# Editing a minibinder against a single-stranded DNA-binding protein

Let's begin with a tryptophan. Its broad aromatic ring sat on a strand of our target, a single-stranded DNA-binding protein from Micrococcales, among arginines, threonines and nonpolar side chains.

The target: MTDTITLTGLVATEPRHLTTSEGLPIASFRLASTQRRYDRAKQTWLDGETNWYTITAFRQLASNATLSIKKGERVIVTGRLRIKEWTNGERTGTTVDIEAEAIGHDLTWGTAAYVRSVSMATVTSAHQASEPPASDEFPVGAAEDDAPAAADAPAAEPVGAVPF

The starting design, an 86-residue minibinder: MDFEELKKVLESGDDYEYSIDDEENKKEYLYWFWKDDGKYYLFLFSFNKKKIEVDDIEFFVKVETFEELKEIAEERLKILEEEFNQ

Modelled complex:
Amino acid sequence: MTDTITLTGLVATEPRHLTTSEGLPIASFRLASTQRRYDRAKQTWLDGETNWYTITAFRQLASNATLSIKKGERVIVTGRLRIKEWTNGERTGTTVDIEAEAIGHDLTWGTAAYVRSVSMATVTSAHQASEPPASDEFPVGAAEDDAPAAADAPAAEPVGAVPF
Amino acid sequence: MDFEELKKVLESGDDYEYSIDDEENKKEYLYWFWKDDGKYYLFLFSFNKKKIEVDDIEFFVKVETFEELKEIAEERLKILEEEFNQ
């Protein structure tokens, strides 16, 4: 029986990727999940303790995460929880690992651009970038979609990088 | 394990991996080293070659210096070697 958990947090290290001798892609990064709770007396949210997890992903998820997730971003992870205590000489510690089944950007904190995996996606982003050779980007851009209002410069991360 | 090469690779910004096979149990022990933001990391786990999935998370550490990383890795190699020689 395996404990399954869903959690959100900050990507605290740059995702690392390697491929084993058997050809298995693996990615790993550290996740900081700060527990917030509502204080009814103060009617405000308080930061509790921060839990540290090692997130490990395999196969296509590993490759996609490496391409999509950066240090400093906020994510949601669901997967299998493993907890192991260890001793190495005089050093001791506890490893808390999540074997990820899914990873996504936590859109509470920002936006993300989606690209399907290569076998299904046919250069979608590249086509959009080269599509409008029109005289001006404004008038023609409006014909495509009103939601991005043309002027939405792809700009700011909605969340500042906060060191722990 | 060649620790001079390990240090050179980590200082160049690359990851370093080192594998040890346990033929009797169809397991592979994978030592995964990297350096990030001035700190040194070792992630040690085993996986089942038949299922191609993690069998166990053995060990994860973050240390401040390469010498600490080396000491930890050397000790783990000794422990593993003793288990194989039973």

Every structure and binding outcome here was predicted by computer, and none was measured experimentally.

That tryptophan was the target's Trp86. The binder faced the site mainly with its second, third and fourth strands and its second helix. Each candidate was made by editing the running best.

## Glutamate in place of Asp36

We started on the binder's second strand, where Asp36 only grazed the target's Thr13, Glu14, Arg16 and Lys71. In the prediction, the glutamate variant behaved as an improved binder and became the running best.

Glu36 formed salt bridges with the target's Arg16 and Lys71, lay against Thr13 and hydrogen-bonded to the backbone of Glu14. One extra methylene probably brought the same charge within reach.

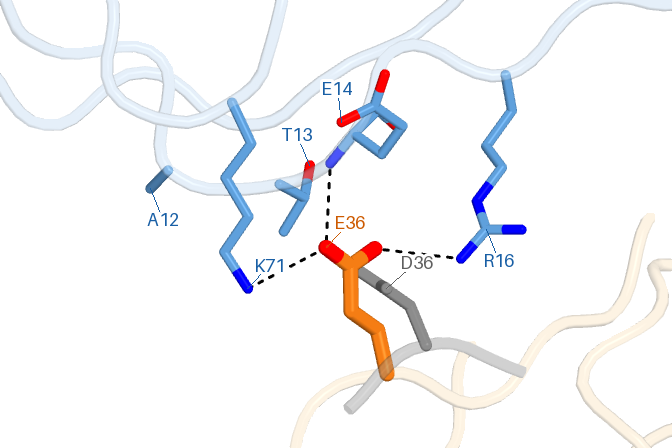
Glutamate (orange) in place of binder Asp36 (gray), with the target's Thr13, Glu14, Arg16 and Lys71 in blue. These views use one predicted model apiece and draw its polar contacts as dashes; the text counts only contacts that most of the models share.

## Leucine in place of Val54, isoleucine in place of Lys62

On the binder's fourth strand, Val54 rested against the target's Phe58, while Lys62 had no lasting contact. With these edits, the binder was expected to bind more strongly, and both were carried forward.

Leu54 stayed on the target's Phe58, and Ile62 met Arg30, although the binder's Glu36 lost its bridge to Lys71. Fuller nonpolar packing may have helped, but we cannot credit either edit alone.

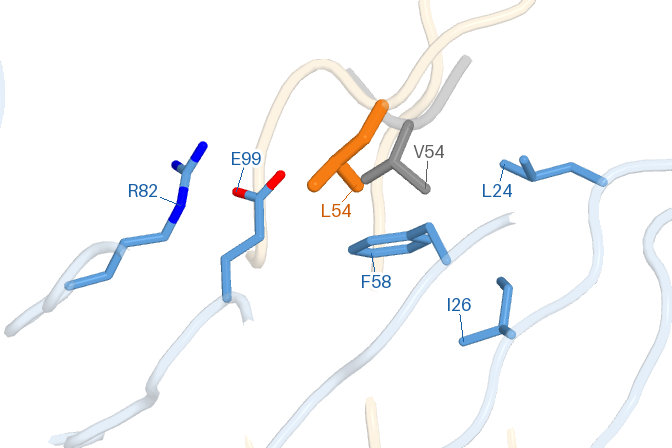
Leucine in place of binder Val54, with the target's Leu24, Ile26 and Phe58.

## Alanine in place of Glu71, leucine in place of Arg76

Now to the binder's second helix. Glu71 formed a salt bridge with the target's Arg91, and Arg76 hydrogen-bonded to Asn88 and the backbone of Thr87. Taken together, the edits appeared to disfavor predicted binding and were dropped.

Neither new residue held a steady contact. Nonpolar side chains cannot supply those polar bonds, which likely explained the loss.

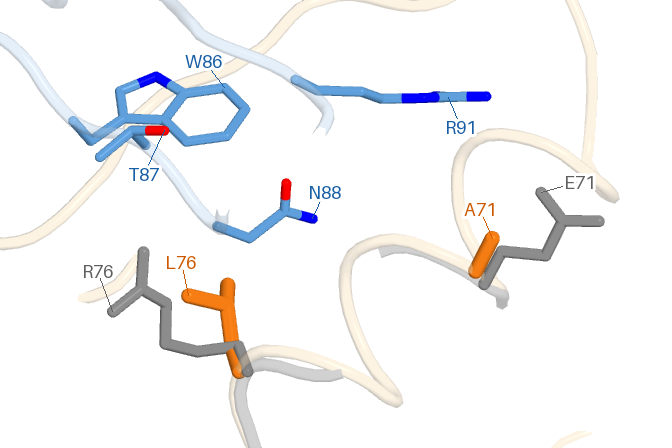
Alanine in place of binder Glu71 and leucine in place of Arg76, with the target's Thr87, Asn88 and Arg91.

## Lysine in place of Ile57, alanine in place of Arg76

The binder's Ile57, on the fourth strand, lay against the target's Asp97, and its Arg76 bonded to Thr87 and Asn88. Relative to the running best, this candidate was predicted to be a far poorer binder, and it was discarded.

No reliable bound arrangement emerged, so there were no contacts to interpret. Lysine might have been repelled by the target's nearby Arg82 and Lys84, but the arginine's removal could also have mattered.

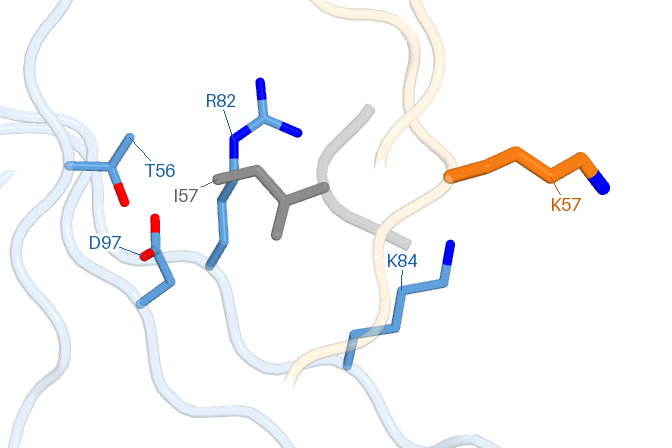
Lysine in place of binder Ile57, overlaid on the earlier design's pose, with the target's Arg82, Lys84 and Asp97.

## Tyrosine in place of Phe45

Phe45, on the binder's third strand, touched the target's Ile26 and Thr56. The tyrosine variant probably bound about equally, by prediction, so phenylalanine stayed.

Tyr45 hydrogen-bonded to the target's Thr56 but left Ile26. Perhaps the new bond merely offset the lost packing.

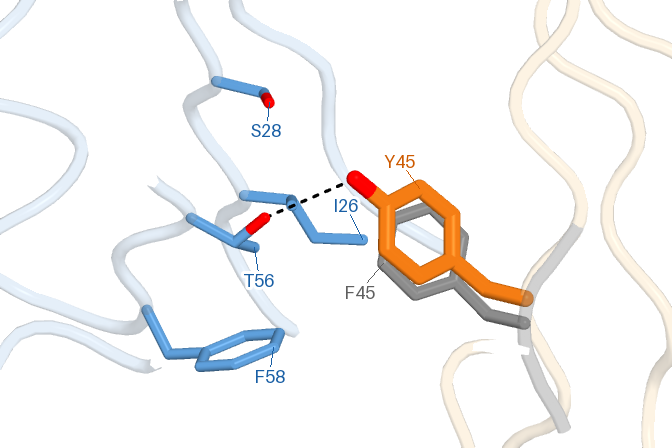
Tyrosine in place of binder Phe45, with the target's Ile26 and Thr56.

## Phenylalanine in place of Ile52

On the binder's fourth strand, Ile52 leaned on the target's Glu22 and made a backbone hydrogen bond to Arg59. The computed effect of phenylalanine on binding was neutral, and it was not adopted.

Phe52 kept both contacts and reached the target's Gly23. This loop apparently offered little reward for a larger ring.

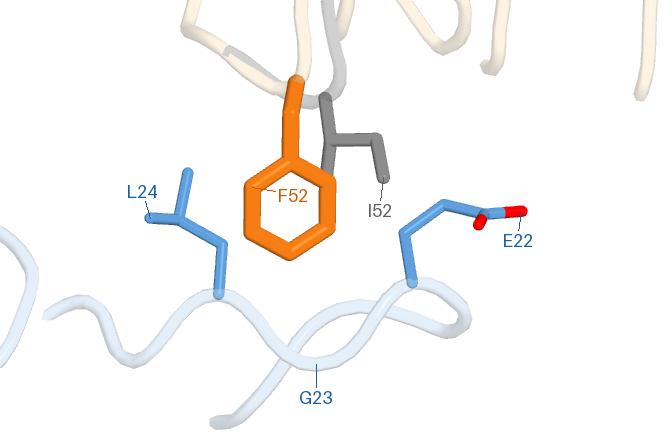
Phenylalanine in place of binder Ile52, with the target's Glu22, Gly23 and Leu24.

## Methionine in place of Phe59

Here we returned to the target's Trp86, against which the binder's Phe59 sat on the fourth strand. The methionine variant behaved as an improved binder in the model and became the running best.

Met59 still touched the tryptophan, and the binder's Asp55 gained a backbone hydrogen bond to the target's Arg82. A flexible side chain may have let the strand settle more snugly.

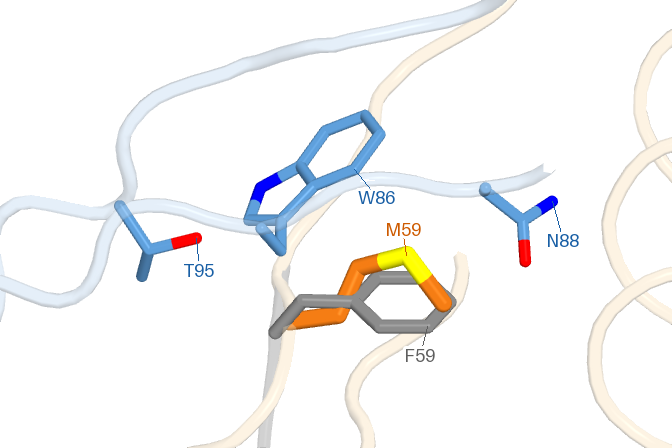
Methionine in place of binder Phe59, with the target's Trp86, Asn88 and Thr95.

## Proline in place of Asp56

On the same binder strand, Asp56 formed salt bridges with the target's Arg82 and Lys84. Edited to proline, the binder was expected to bind less strongly, so aspartate stayed.

Pro56 made no lasting contact, and the neighboring Asp55 lost its backbone bond to the target's Arg82. Proline lacks an amide hydrogen and fits strands poorly, so the backbone may have mattered more than the missing charge.

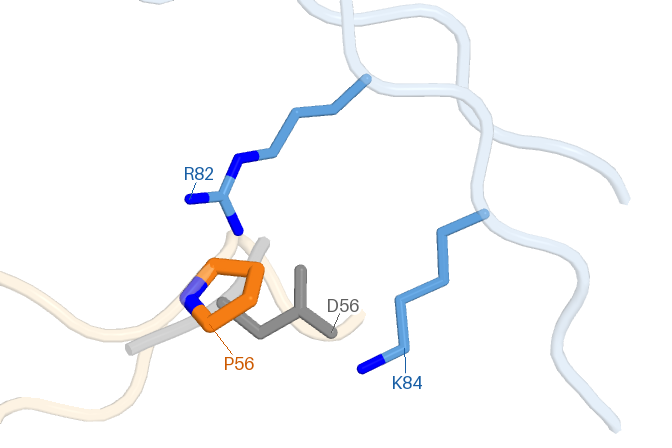
Proline in place of binder Asp56, with the target's Arg82 and Lys84.

## Arginine in place of Tyr41, isoleucine in place of Met59

The binder's Tyr41, on the third strand, just brushed the target's Thr13, while its Met59 covered Trp86. Together, these edits appeared to disfavor predicted binding heavily and were rejected.

Ile59 still touched the target's Trp86, and Arg41 formed a salt bridge with Glu157, outside the main site. Those contacts did not explain so large a loss.

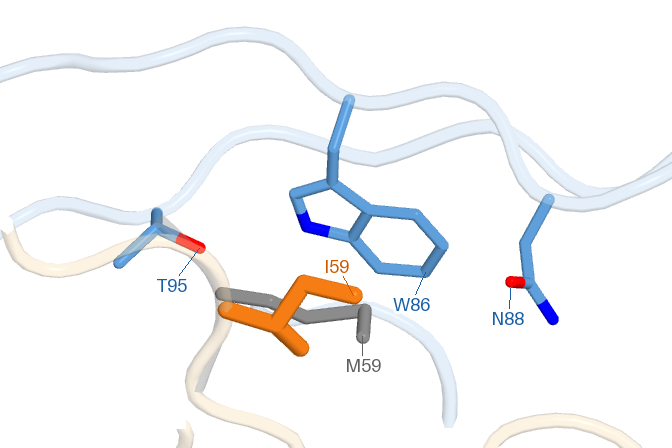
Isoleucine in place of binder Met59, with the target's Trp86, Asn88 and Thr95.

## Glutamine in place of Phe43

Phe43, on the binder's third strand, lay over the target's Ser28 and Thr54. Relative to the running best, glutamine made a better predicted binder, and it was carried forward.

Gln43 hydrogen-bonded to the target's Ser28 and Thr56. Notice that this patch carries hydroxyl groups: an amide could partner them, which probably suited them better than a covering ring.

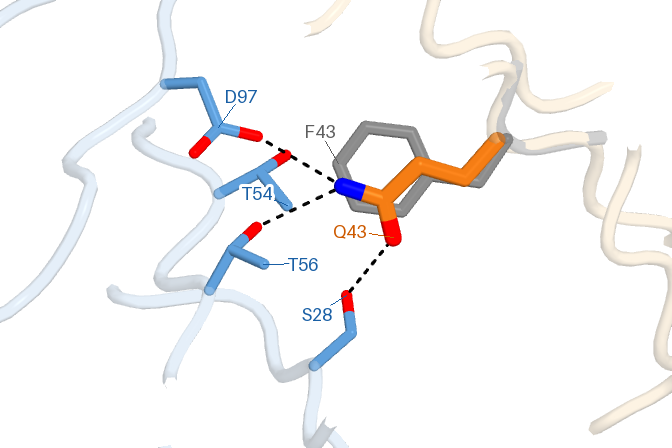
Glutamine in place of binder Phe43, with the target's Ser28, Thr54 and Thr56.

## Phenylalanine in place of Trp34, asparagine in place of Gln43, proline in place of Met59, alanine in place of Ile72

The binder's Trp34, on the second strand, rested on the target's Arg16. Its Gln43 bonded to Ser28 and Thr56, its Met59 touched Trp86 and Asn88, and its helical Ile72 met Asn88 and Arg91. This variant probably bound far worse, according to the prediction, and was set aside.

Phe34 kept the target's Arg16, the shorter Asn43 reached only Ser28, Pro59 touched Lys84 and Trp86, and Ala72 lost contact. Proline in a strand was a plausible culprit, but no edit was isolated.

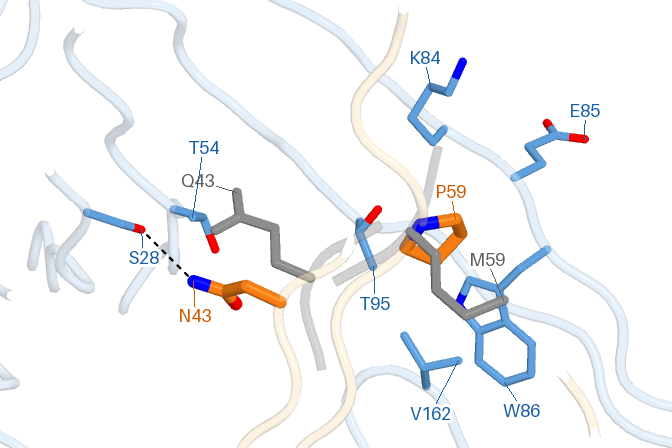
Asparagine in place of binder Gln43 and proline in place of Met59, with the target's Ser28, Lys84 and Trp86.

## Leucine in place of Ile52

By now the binder's Ile52 only skimmed the target's Arg59. The modelled effect of leucine was neutral, and isoleucine remained.

Leu52 made glancing contact with the target's Glu22 and Arg59. As with phenylalanine, side-chain shape seemed to matter little here.

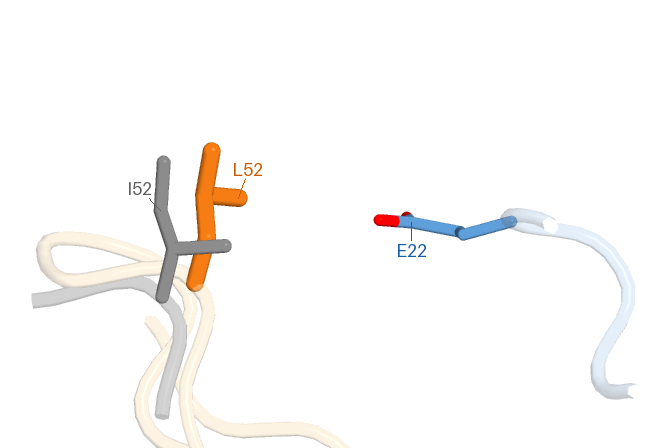
Leucine in place of binder Ile52, with the target's Glu22.

## Threonine in place of Asp56

The binder's Asp56 still bridged the target's Arg82 and Lys84. The threonine variant behaved as a predicted equal of the running best, which stayed unchanged.

Thr56 rested against the target's Lys84 without either salt bridge. Since threonine suits strands, this supported the idea that proline had hurt through the backbone.

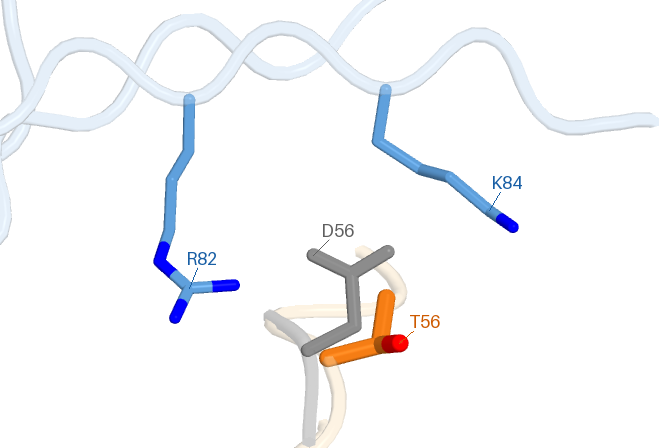
Threonine in place of binder Asp56, with the target's Arg82 and Lys84.

## Tyrosine in place of Phe45, aspartate in place of Glu75, alanine in place of Arg76, methionine in place of Ile79

The binder's Phe45 touched the target's Ile26, Thr56 and Phe58. On its second helix, Glu75, Arg76 and Ile79 all met the target's Asn88, with Glu75 also reaching Gly89 and Arg76 bonding to Thr87. So edited, the binder was expected to bind less strongly, and the candidate was dropped.

Tyr45 again bonded to the target's Thr56, Asp75 bridged to Arg91, and Met79 touched Thr87 and Asn88. Ala76 kept only a backbone bond to Asn88. Tyrosine alone had been neutral, so suspicion fell on the helix, especially the lost arginine.

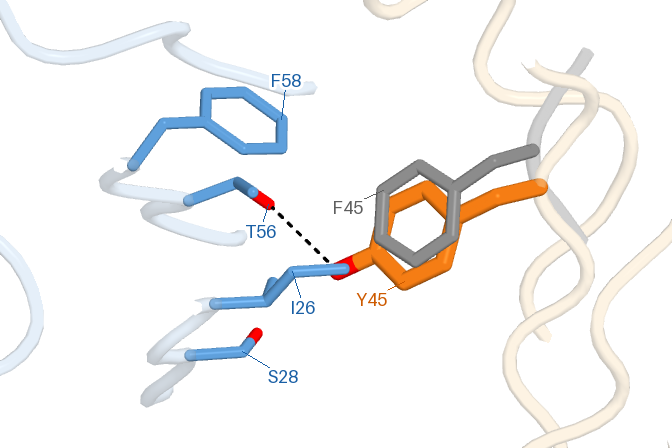
Tyrosine in place of binder Phe45, with the target's Ile26, Thr56 and Phe58.

## Phenylalanine in place of Trp34, glutamate in place of Asp56, histidine in place of Glu58, leucine in place of Phe60

The binder's Trp34 lay on the target's Arg16. Along its fourth strand, Asp56 bridged Arg82 and Lys84, Glu58 bridged Lys84, and Phe60 touched Arg30 and Thr54, with a backbone bond to Thr95. Taken together, the edits appeared to favor predicted binding, and all were kept.

Phe34 stayed on the target's Arg16, Glu56 held Lys84, His58 made only fleeting contact, and Leu60 retained Arg30 and Thr95. Elsewhere, the binder's Leu30 met the target's Leu18, while its Gln43 lost the bond to Thr56. Smaller side chains may have eased the fit, but the contacts singled out no cause.

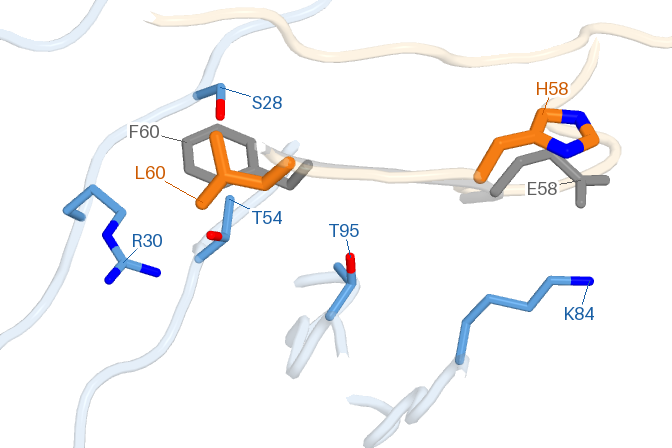
Histidine in place of binder Glu58 and leucine in place of Phe60, with the target's Arg30, Lys84 and Thr95.

## What the target wants from a binder

That candidate was the overall best, predicted to bind far better than the starting design, with a confidently modelled interface.

The final design: MDFEELKKVLESGDDYEYSIDDEENKKEYLYWFFKEDGKYYLQLFSFNKKKIELDEIHMLVIVETFEELKEIAEERLKILEEEFNQ

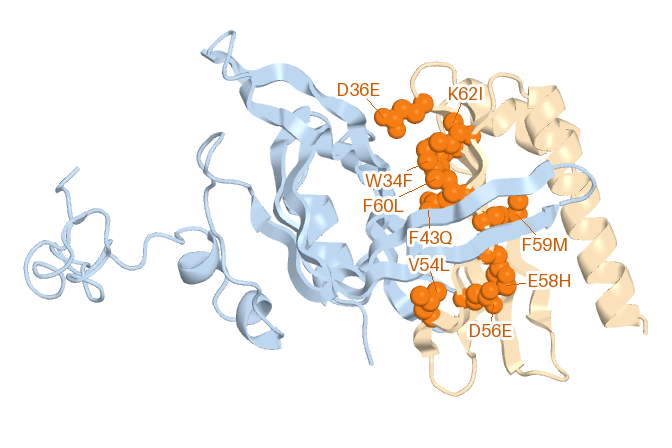
The final complex, with the target pale blue, the binder pale orange and side chains differing from the start as orange spheres.

Single edits gave the clearest lessons. The predictions favored a long acidic side chain at binder position 36 for the target's Arg16 and Lys71, glutamine at 43 for Ser28, and flexible methionine at 59 against Trp86.

Around these, the favored design placed aromatic rings at binder positions 32, 34, 45 and 47, covering the target's Arg16, Leu18, Ile26 and Thr56. Aliphatic side chains at 54, 57 and 60 met its Phe58, Asp97 and Arg30. On the helix, the binder's Glu71, Ile72 and Arg76 held the target's Thr87, Asn88 and Arg91. Binder position 52 tolerated different nonpolar shapes, and 56 did not need a charge.

Finally, the predictions argued against proline in the fourth strand and against stripping the helix of its polar contacts. Every candidate lacking the binder's Arg76 fared worse, as did those with lysine at 57 or arginine at 41, though each carried other edits too.